Client: My target is a tail assembly chaperone from Microbacteriaceae, possibly just one domain of it, and my binder is an antibody Fv.

Target: MATRATKPAPAFTDADFDNWTEDDEDKAIAALAPDVKHIIVEKKFVGRFEDGVIVQLPLNITLDDLDALSESTENPVEQVKSMLRTIGGEDAVREFSAHNFTETLAMTTRFFDVFQRVAGAKLPES

Starting design: VH: EVQLVESGGGLVQPGGSLRLSCAASGYTYTLPFSNWVRQAPGKGLEWMGWINTHSGRTIYADSVKGRFTFSLDTSKSTAYLQMNSLRAEDTAVYYCARSFLYHYFQYWGQGTLVTVSS VL: DIQMTQSPSSLSASVGDRVTITCKASQNVLVFLAWYQQKPGKAPKALIYSASSLQSGVPYRFSGSGSGTDFTLTISSLQPEDFATYYCQQYFSRRLTFGQGTKVEIK

Predicted complex (target, then binder):
Amino acid sequence: MATRATKPAPAFTDADFDNWTEDDEDKAIAALAPDVKHIIVEKKFVGRFEDGVIVQLPLNITLDDLDALSESTENPVEQVKSMLRTIGGEDAVREFSAHNFTETLAMTTRFFDVFQRVAGAKLPES
Amino acid sequence: EVQLVESGGGLVQPGGSLRLSCAASGYTYTLPFSNWVRQAPGKGLEWMGWINTHSGRTIYADSVKGRFTFSLDTSKSTAYLQMNSLRAEDTAVYYCARSFLYHYFQYWGQGTLVTVSS
Amino acid sequence: DIQMTQSPSSLSASVGDRVTITCKASQNVLVFLAWYQQKPGKAPKALIYSASSLQSGVPYRFSGSGSGTDFTLTISSLQPEDFATYYCQQYFSRRLTFGQGTKVEIK
């Protein structure tokens, strides 16, 4: 005699919430760590998101470019968007911004770490 | 290696004026923002503002706007802090620090003491 | 301006203790937060940037965590040379601000 399916299982149960431990939370958070990578090619920072999308940021901006960034932007995220625009236009900015926030923040952090080291490297005086 | 050396500190009476210097050496081309940070005796750090060493543009913290002026020697990596109408509460060690943009400061001078007292 | 508030103002701890210092921002600063160490008579020294990235040459017992408004500096096993005052600083805004500092004294 066939039994009738009653309903789909709920997506979440009370036990899912009630049994959640600090260890469960730590493991879950660690698994969400963004896996973004970068390389340096010629005078560009080339970043790869987890989905394989590539973004490019210049490492050889002029002093006029630095001045424009400092005068036109209020924060580091807007600085990255402005730099993305110089190579890939608004399409690059939109692509970058469409990614998960944790990934875009990790990419921003990687870029500024590299850029800071380039800025501290030996460069010709002008 | 970037090195920063402050000078010009000393004893000055209230209402007086004093000019501090920050001489930079090494590759400062990519660290265009010269920042001033002060620390009163036994107190914390207070950012005072920056000058963009390329353009001469400035941002001042509200606490110093109007009495203090940043300027540059155009032929050298020297930034100046002109302090006017000094008050006892301006007594502090004055540091200069360099940054790429308005980022954190990896390069600091050793500081120069300004004492404002009768 | 963005206000940065540190806790505690001071603490005493023994060599080998785990020390935790917190910093709260009045507005979201994402991860654009640095930690500095300052010893008496010396200029500040950067320890942590981007909330959790360790400066070159800084011992691994130092770590930073947090994002948004709540940040933590941890010293996993306090050493005698860690006697200093610690400051957080946000650099999300071009108008930079420091926390008031946390003095760490070794017993």
């Amino acid at each position: 005699m066939a039994t009738r399916a009653t309903k789909p299982a709920p997506a979440f149960t009370d036990a899912d919430f009630d049994n959640w431990t600090e260890d469960d939370e730590d493991k879950a958070i660690a698994a969400l760590a963004p896996d973004v990578k970068h390389i340096i090619v010629e005078k560009k920072f080339v970043g790869r998101f987890e989905d394989g999308v590539i973004v490019q940021l210049p490492l050889n901006i002029t002093l006029d470019d630095l001045d424009a960034l400092s005068e036109s932007t209020e924060n580091p995220v807007e600085q990255v968007k402005s730099m993305l625009r110089t190579i890939g236009g608004e399409d690059a900015v939109r692509e970058f911004s469409a990614h998960n926030f944790t990934e875009t923040l990790a990419m921003t952090t990687r870029f500024f770490d590299v850029f800071q080291r380039v800025a501290g490297a030996k460069l010709p005086e002008s | 290696e970037v090195q920063l050396v402050e000078s010009g500190g000393g004893l000055v009476q209230p209402g007086g004026s004093l000019r501090l210097s920050c001489a930079a050496s090494g590759y400062t081309y990519t660290l265009p923002f010269s920042n001033w940070v002060r620390q009163a005796p036994g107190k914390g750090l207070e950012w005072m503002g920056w000058i963009n060493t390329h353009s001469g543009r400035t941002i001042y913290a509200d606490s110093v706007k109007g009495r203090f002026t940043f300027s540059l020697d155009t032929s050298k990596s020297t930034a100046y802090l002109q302090m006017n109408s000094l008050r006892a509460e301006d007594t502090a060690v004055y540091y200069c620090a360099r940054s790429f943009l308005y980022h954190y400061f990896q390069y600091w001078g050793q500081g120069t003491l300004v004492t404002v007292s009768s | 301006d963005i206000q940065m508030t540190q806790s505690p103002s001071s603490l005493s701890a023994s060599v080998g203790d785990r020390v935790t210092i917190t910093c709260k921002a009045s507005q979201n600063v994402l991860v654009f937060l640095a930690w500095y160490q300052q010893k008496p008579g010396k200029a500040p020294k950067a320890l942590i940037y981007s909330a959790s990235s360790l400066q070159s040459g800084v011992p691994y017992r130092f770590s930073g965590s947090g994002s948004g408004t709540d940040f933590t500096l941890t010293i996993s096993s306090l050493q005698p040379e860690d006697f200093a005052t610690y400051y957080c600083q946000q650099y999300f805004s071009r108008r930079l601000t420091f926390g008031q500092g946390t003095k760490v004294e070794i017993k």

What is the site like?

Consultant: It is mostly helical, spanning target L63 to Q79 and L105 to G120, with a loop at T73 to N75. Binder residues are marked HC (heavy chain) or LC (light chain), and numbering is sequential along each chain. All structures and binding effects here are predicted, not measured.

Client: How does the replacement HC H103->F affect the bound state?

Consultant: It is predicted to be essentially unaltered. Histidine rests against target F112, and phenylalanine keeps that contact while adding P76. Either ring seems to suit this nonpolar patch. The starting design remains the current lead.

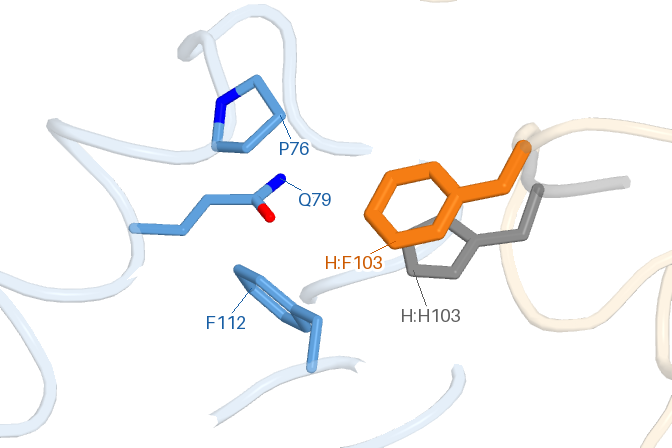
HC H103->F near target P76, Q79 and F112, with the old side chain gray, the new one orange and target residues blue. Throughout, dashed lines are the polar contacts of just the one model drawn; the text goes by what most predictions agree on, which may be fewer bonds.

Client: What affinity change is expected for HC Y29->N?

Consultant: None to speak of, so it is not kept. Tyrosine lies against target L63, which the smaller asparagine only grazes. That contact appears dispensable.

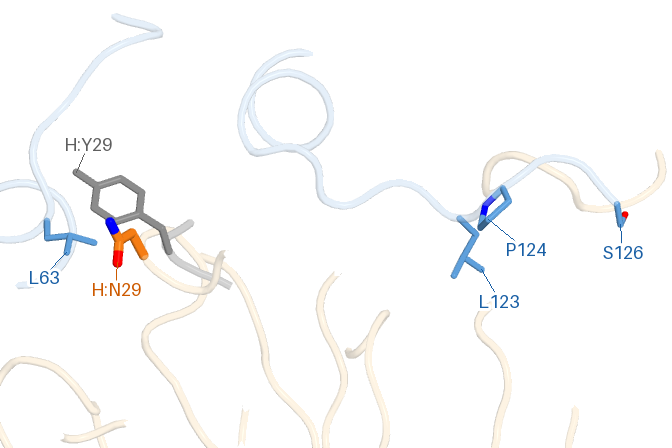
HC Y29->N with target L63, L123, P124 and S126.

Client: I'm worried HC F33->H with HC H54->W might wreck binding. Should I be?

Consultant: No, predicted binding stays about level. HC H33 largely gives up phenylalanine's contact with target S70. HC W54 spreads over target L63, L66 and D67 but loses histidine's hydrogen bond to D67. Elsewhere, hydrogen bonds to target E71 form while some nonpolar contacts disappear, so gains and losses may cancel. Neither replacement is kept.

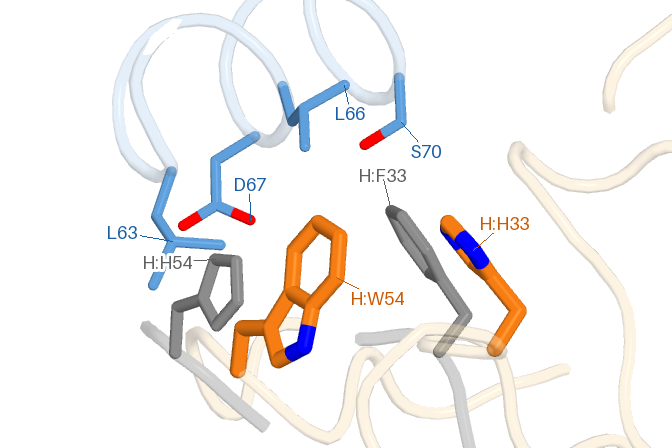
HC F33->H and HC H54->W with target L63, L66, D67 and S70.

Client: Does HC Y27->E with HC Y29->L give better affinity than the current lead has?

Consultant: No, about equal predicted affinity. The tyrosines skim target E125 and lean on L63, respectively, while neither new residue makes lasting contact. The pose shifts, and HC F100 meets target A119 as HC T30 leaves it, perhaps compensating. The current lead stands.

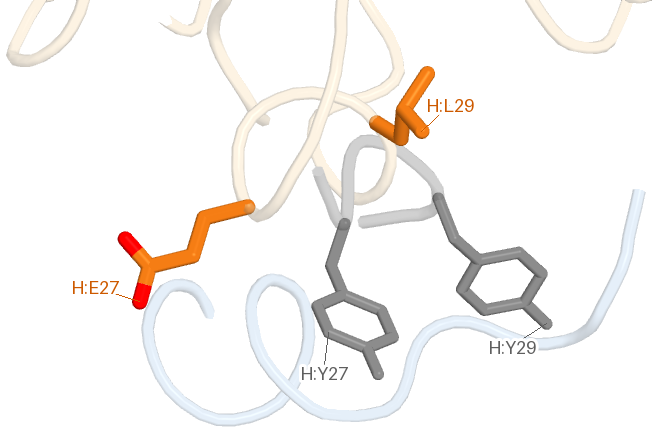
HC Y27->E and HC Y29->L, with the old binder laid onto the new pose and no target residue near enough to draw.

Client: Would the mutant with HC Y29->T and LC R94->Y be a stronger or weaker candidate?

Consultant: Stronger, by prediction, and it becomes the current lead. HC T29 lets go of target L63. LC 94 trades a salt bridge with target E74 for a ring against T73. Exposed salt bridges often contribute little, so packing may serve this loop better, but neither replacement is tested alone.

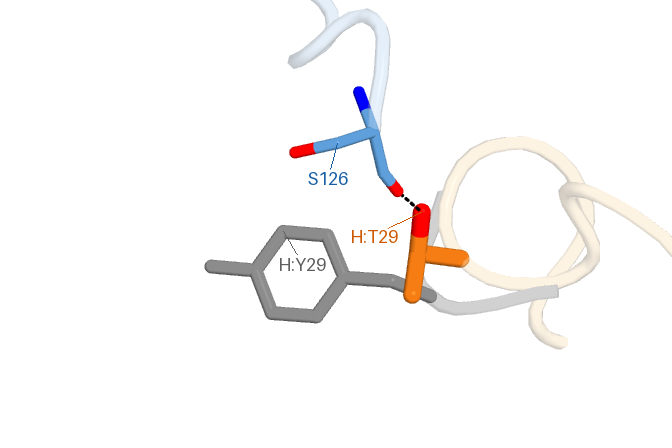
HC Y29->T near target S126, with the old binder laid onto the new pose.

Client: What do HC Y27->W and LC V31->I do to the bound state?

Consultant: It is destabilised in the model, so both are dropped. Neither ring at HC 27 holds on to the target. LC V31 sits against target T109, which isoleucine only brushes. The pose shifts, bringing LC Y49 to target K122. The longer side chain may fit poorly, though either replacement could be responsible.

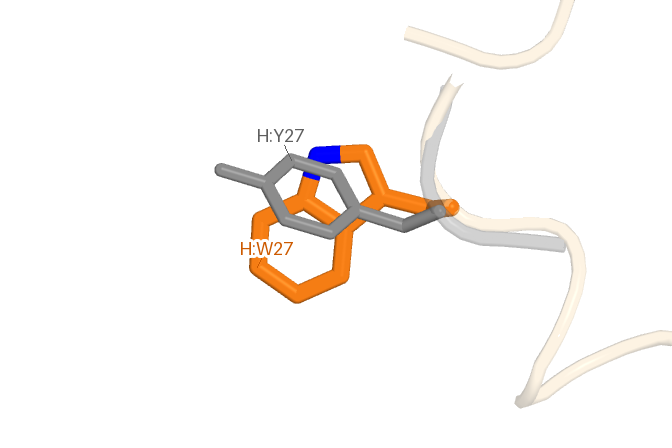
HC Y27->W, with the old binder laid onto the new pose and no target residue near enough to draw.

Client: What is the expected affinity change for LC F32->W with LC S50->T?

Consultant: A large decrease, and the current lead stays. LC F32 rests on target P76, while LC S50 has no stable contact. The mutant has no reliable pose, so its contacts cannot be read. Both side chains grow, which could crowd the interface.

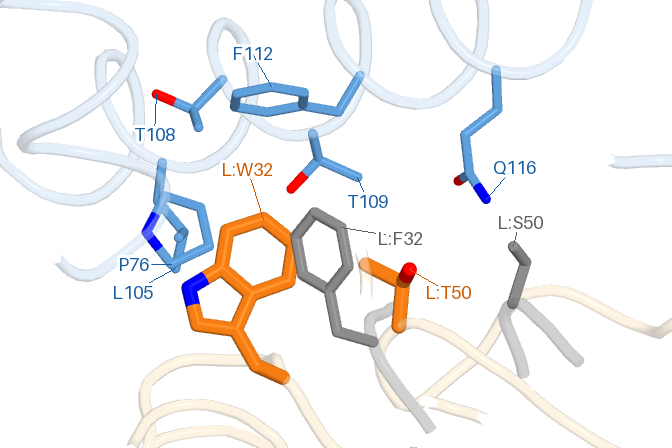
LC F32->W and LC S50->T with target P76, L105, T108, T109 and F112.

Client: Should I worry about LC F32->W on its own?

Consultant: Yes, binding is predicted to worsen sharply, so it is set aside. Again no dependable pose emerges, showing that this replacement suffices without the one at LC 50. The space beside target P76 may fit phenylalanine too closely to accept a larger ring.

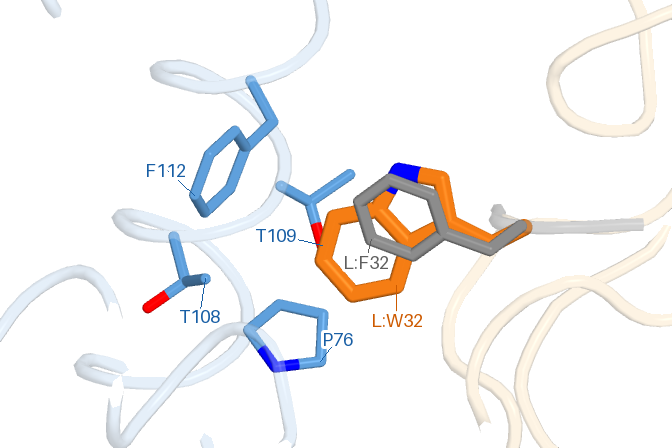
LC F32->W with target P76, T108, T109 and F112.

Client: Does LC F32->V with LC F92->K beat the current lead on affinity?

Consultant: No, predicted affinity is far poorer. Both phenylalanines touch target P76, and LC F92 also covers N75. The mutant's placement is uncertain, but a short valine and a charged lysine probably cannot reproduce the way flat rings pack against proline. Neither is kept.

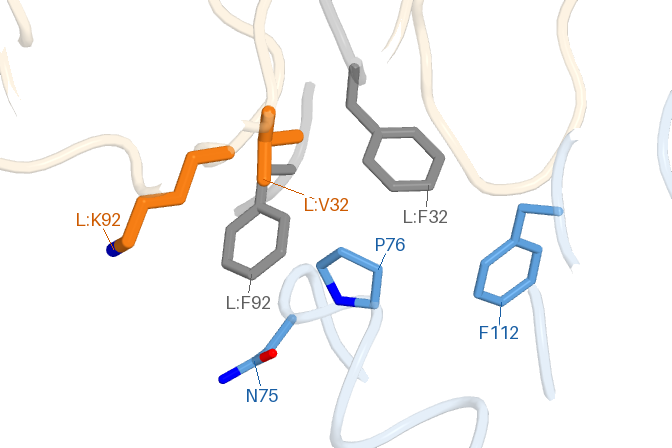
LC F32->V and LC F92->K with target N75, P76 and F112.

Client: Would LC F32->K with LC F92->D make a stronger or weaker candidate?

Consultant: Much weaker, the prediction suggests, with no trustworthy pose, so it is discarded. Charges replace both rings around target N75 and P76, and would be costly to bury. LC 92 never changes alone, so its share of the loss is unclear.

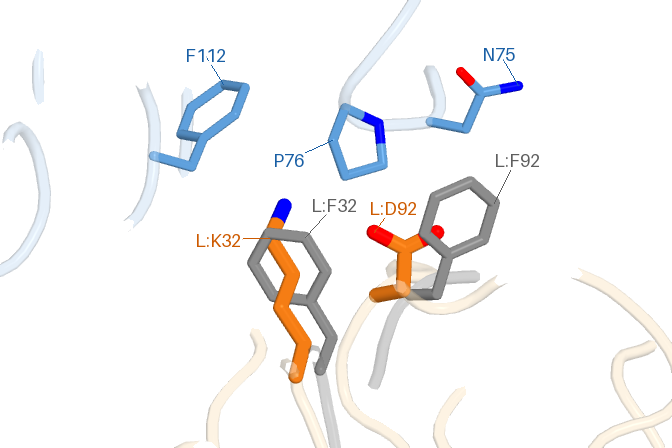
LC F32->K and LC F92->D, laid onto the earlier design's pose, with target N75, P76 and F112.

Client: How would you characterise the impact of HC L101->E with LC L30->A?

Consultant: The modelled bound state is greatly destabilised, leaving the current lead in place. HC L101 nestles against target L66 and L69, and LC L30 against L105. The mutant finds no convincing pose. Putting a charge among leucines and shortening a nonpolar contact could each do harm.

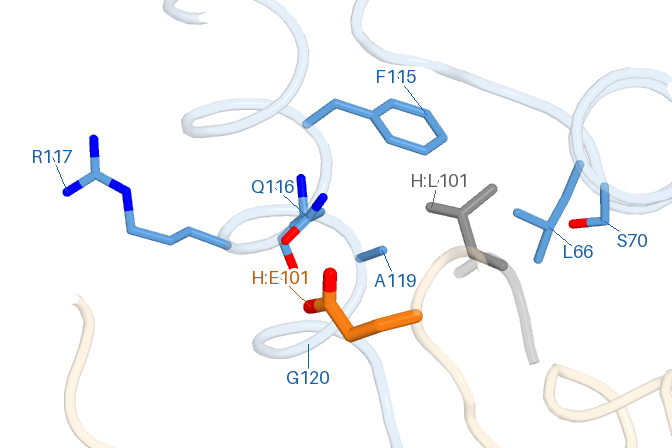
HC L101->E with target L66, S70, F115, Q116 and A119.

Client: What should I expect of affinity with HC T29->N and LC L30->P?

Consultant: A predicted decrease, so neither carries forward. HC N29 just reaches target L63, where threonine has no firm contact. LC P30 keeps leucine's contact with target L105 and adds F101. The contacts don't explain the loss, though proline might strain the binder's loop.

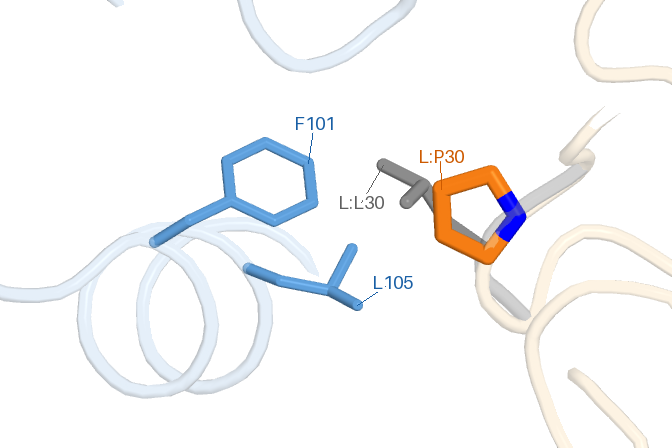
LC L30->P with target F101 and L105, the old binder laid onto the new pose.

Client: I'm worried HC F33->D might wreck binding. Should I be?

Consultant: No, it is predicted to enhance it greatly, and this mutant becomes the current lead. Phenylalanine presses on target S70, whereas aspartate hydrogen-bonds to it. HC Y102 also gains a hydrogen bond to the backbone of target E74, HC Q106 gains one to Q116, and HC H54 settles against D67. A small polar side chain may suit the serine and let neighbouring loops seat better.

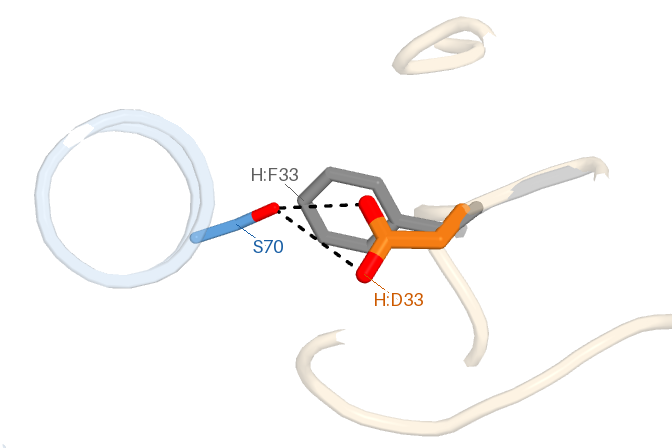
HC F33->D with target S70, the old binder laid onto the new pose.

Client: Do HC T29->Y and HC P32->F improve on the current lead's affinity?

Consultant: Yes, predicted affinity is better, making this the current lead. HC 29 goes from grazing target L63 to no lasting contact. At HC 32, proline's contact with target L66 gives way to a ring over A119 and G120, small residues that leave room for one. HC L31 gains target L63 and A119, and HC L101 gains F115. Some contacts vanish, including HC D33's bond to target S70, so that bond seems inessential. The new ring is a plausible contributor, but it is not tested separately.

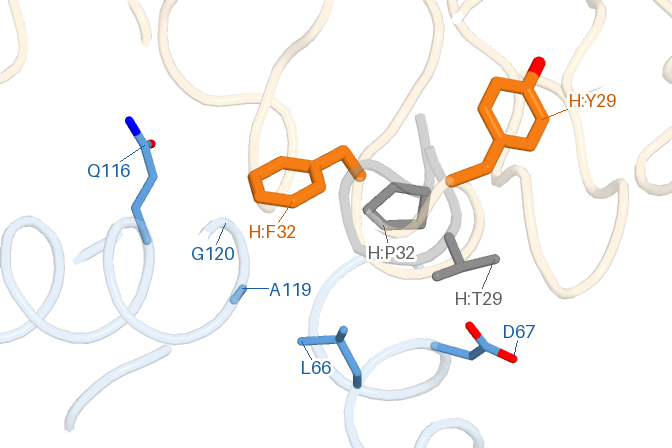
HC T29->Y and HC P32->F with target L66, D67, Q116, A119 and G120.

Client: Is the mutant with HC F32->M and HC Y104->F stronger or weaker?

Consultant: Weaker, as modelled, so the current lead holds. Methionine loses the ring's contact with target A119 and G120, and HC F104 lacks the hydroxyl that bonds to target Q116. Either loss could matter. HC D33 regains its bond to target S70 and HC L101 reaches Q79, apparently without making up the difference.

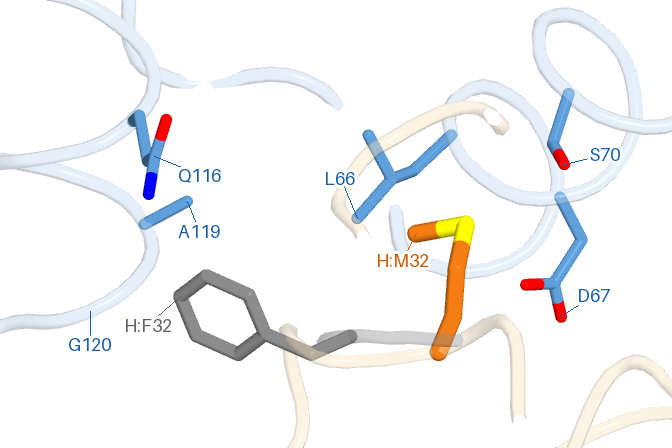
HC F32->M with target L66, D67, Q116, A119 and G120.

Client: Which design comes out best overall?

Consultant: The one carrying HC P32->F, HC F33->D and LC R94->Y, with HC 29 back at tyrosine. It has a confidently modelled interface and is predicted to bind far better than the start.

Final design: VH: EVQLVESGGGLVQPGGSLRLSCAASGYTYTLFDSNWVRQAPGKGLEWMGWINTHSGRTIYADSVKGRFTFSLDTSKSTAYLQMNSLRAEDTAVYYCARSFLYHYFQYWGQGTLVTVSS VL: DIQMTQSPSSLSASVGDRVTITCKASQNVLVFLAWYQQKPGKAPKALIYSASSLQSGVPYRFSGSGSGTDFTLTISSLQPEDFATYYCQQYFSYRLTFGQGTKVEIK

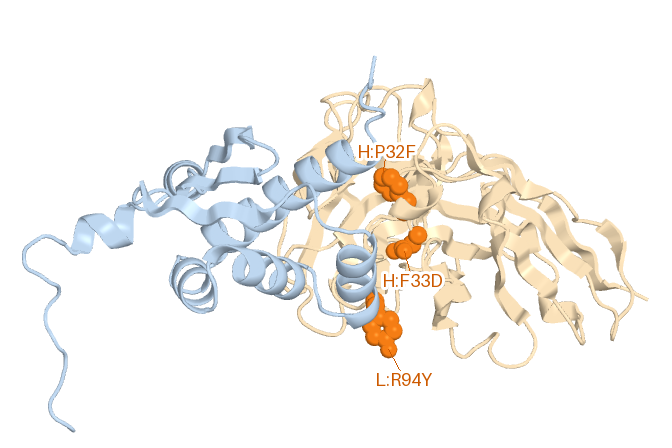
The whole final complex, target pale blue and binder pale orange, with side chains that differ from the start as orange spheres.

Client: So what does this target want from a binder?

Consultant: The predictions favor a nonpolar core with polar partners around it. Keep phenylalanine at LC 32 against target P76, and choose a small polar residue, here aspartate, at HC 33 beside target S70. Those have the clearest support.

Paired replacements also favor leucine at HC 101 against target L66 and L69, and at LC 30 against L105. They point to rings at HC 32 over target A119 and G120, at LC 92 by N75 and at LC 94 by T73, with HC Y104 bonding to Q116. In the final model, HC F100 fills out the core, while HC N52, H54 and S55 supply hydrogen bonds to target D67 or E71.

HC 29 is tolerant, and HC 103 accepts histidine or phenylalanine. Avoid tryptophan at LC 32, and be wary of shrinking the core side chains, putting charges in their place or introducing proline at LC 30.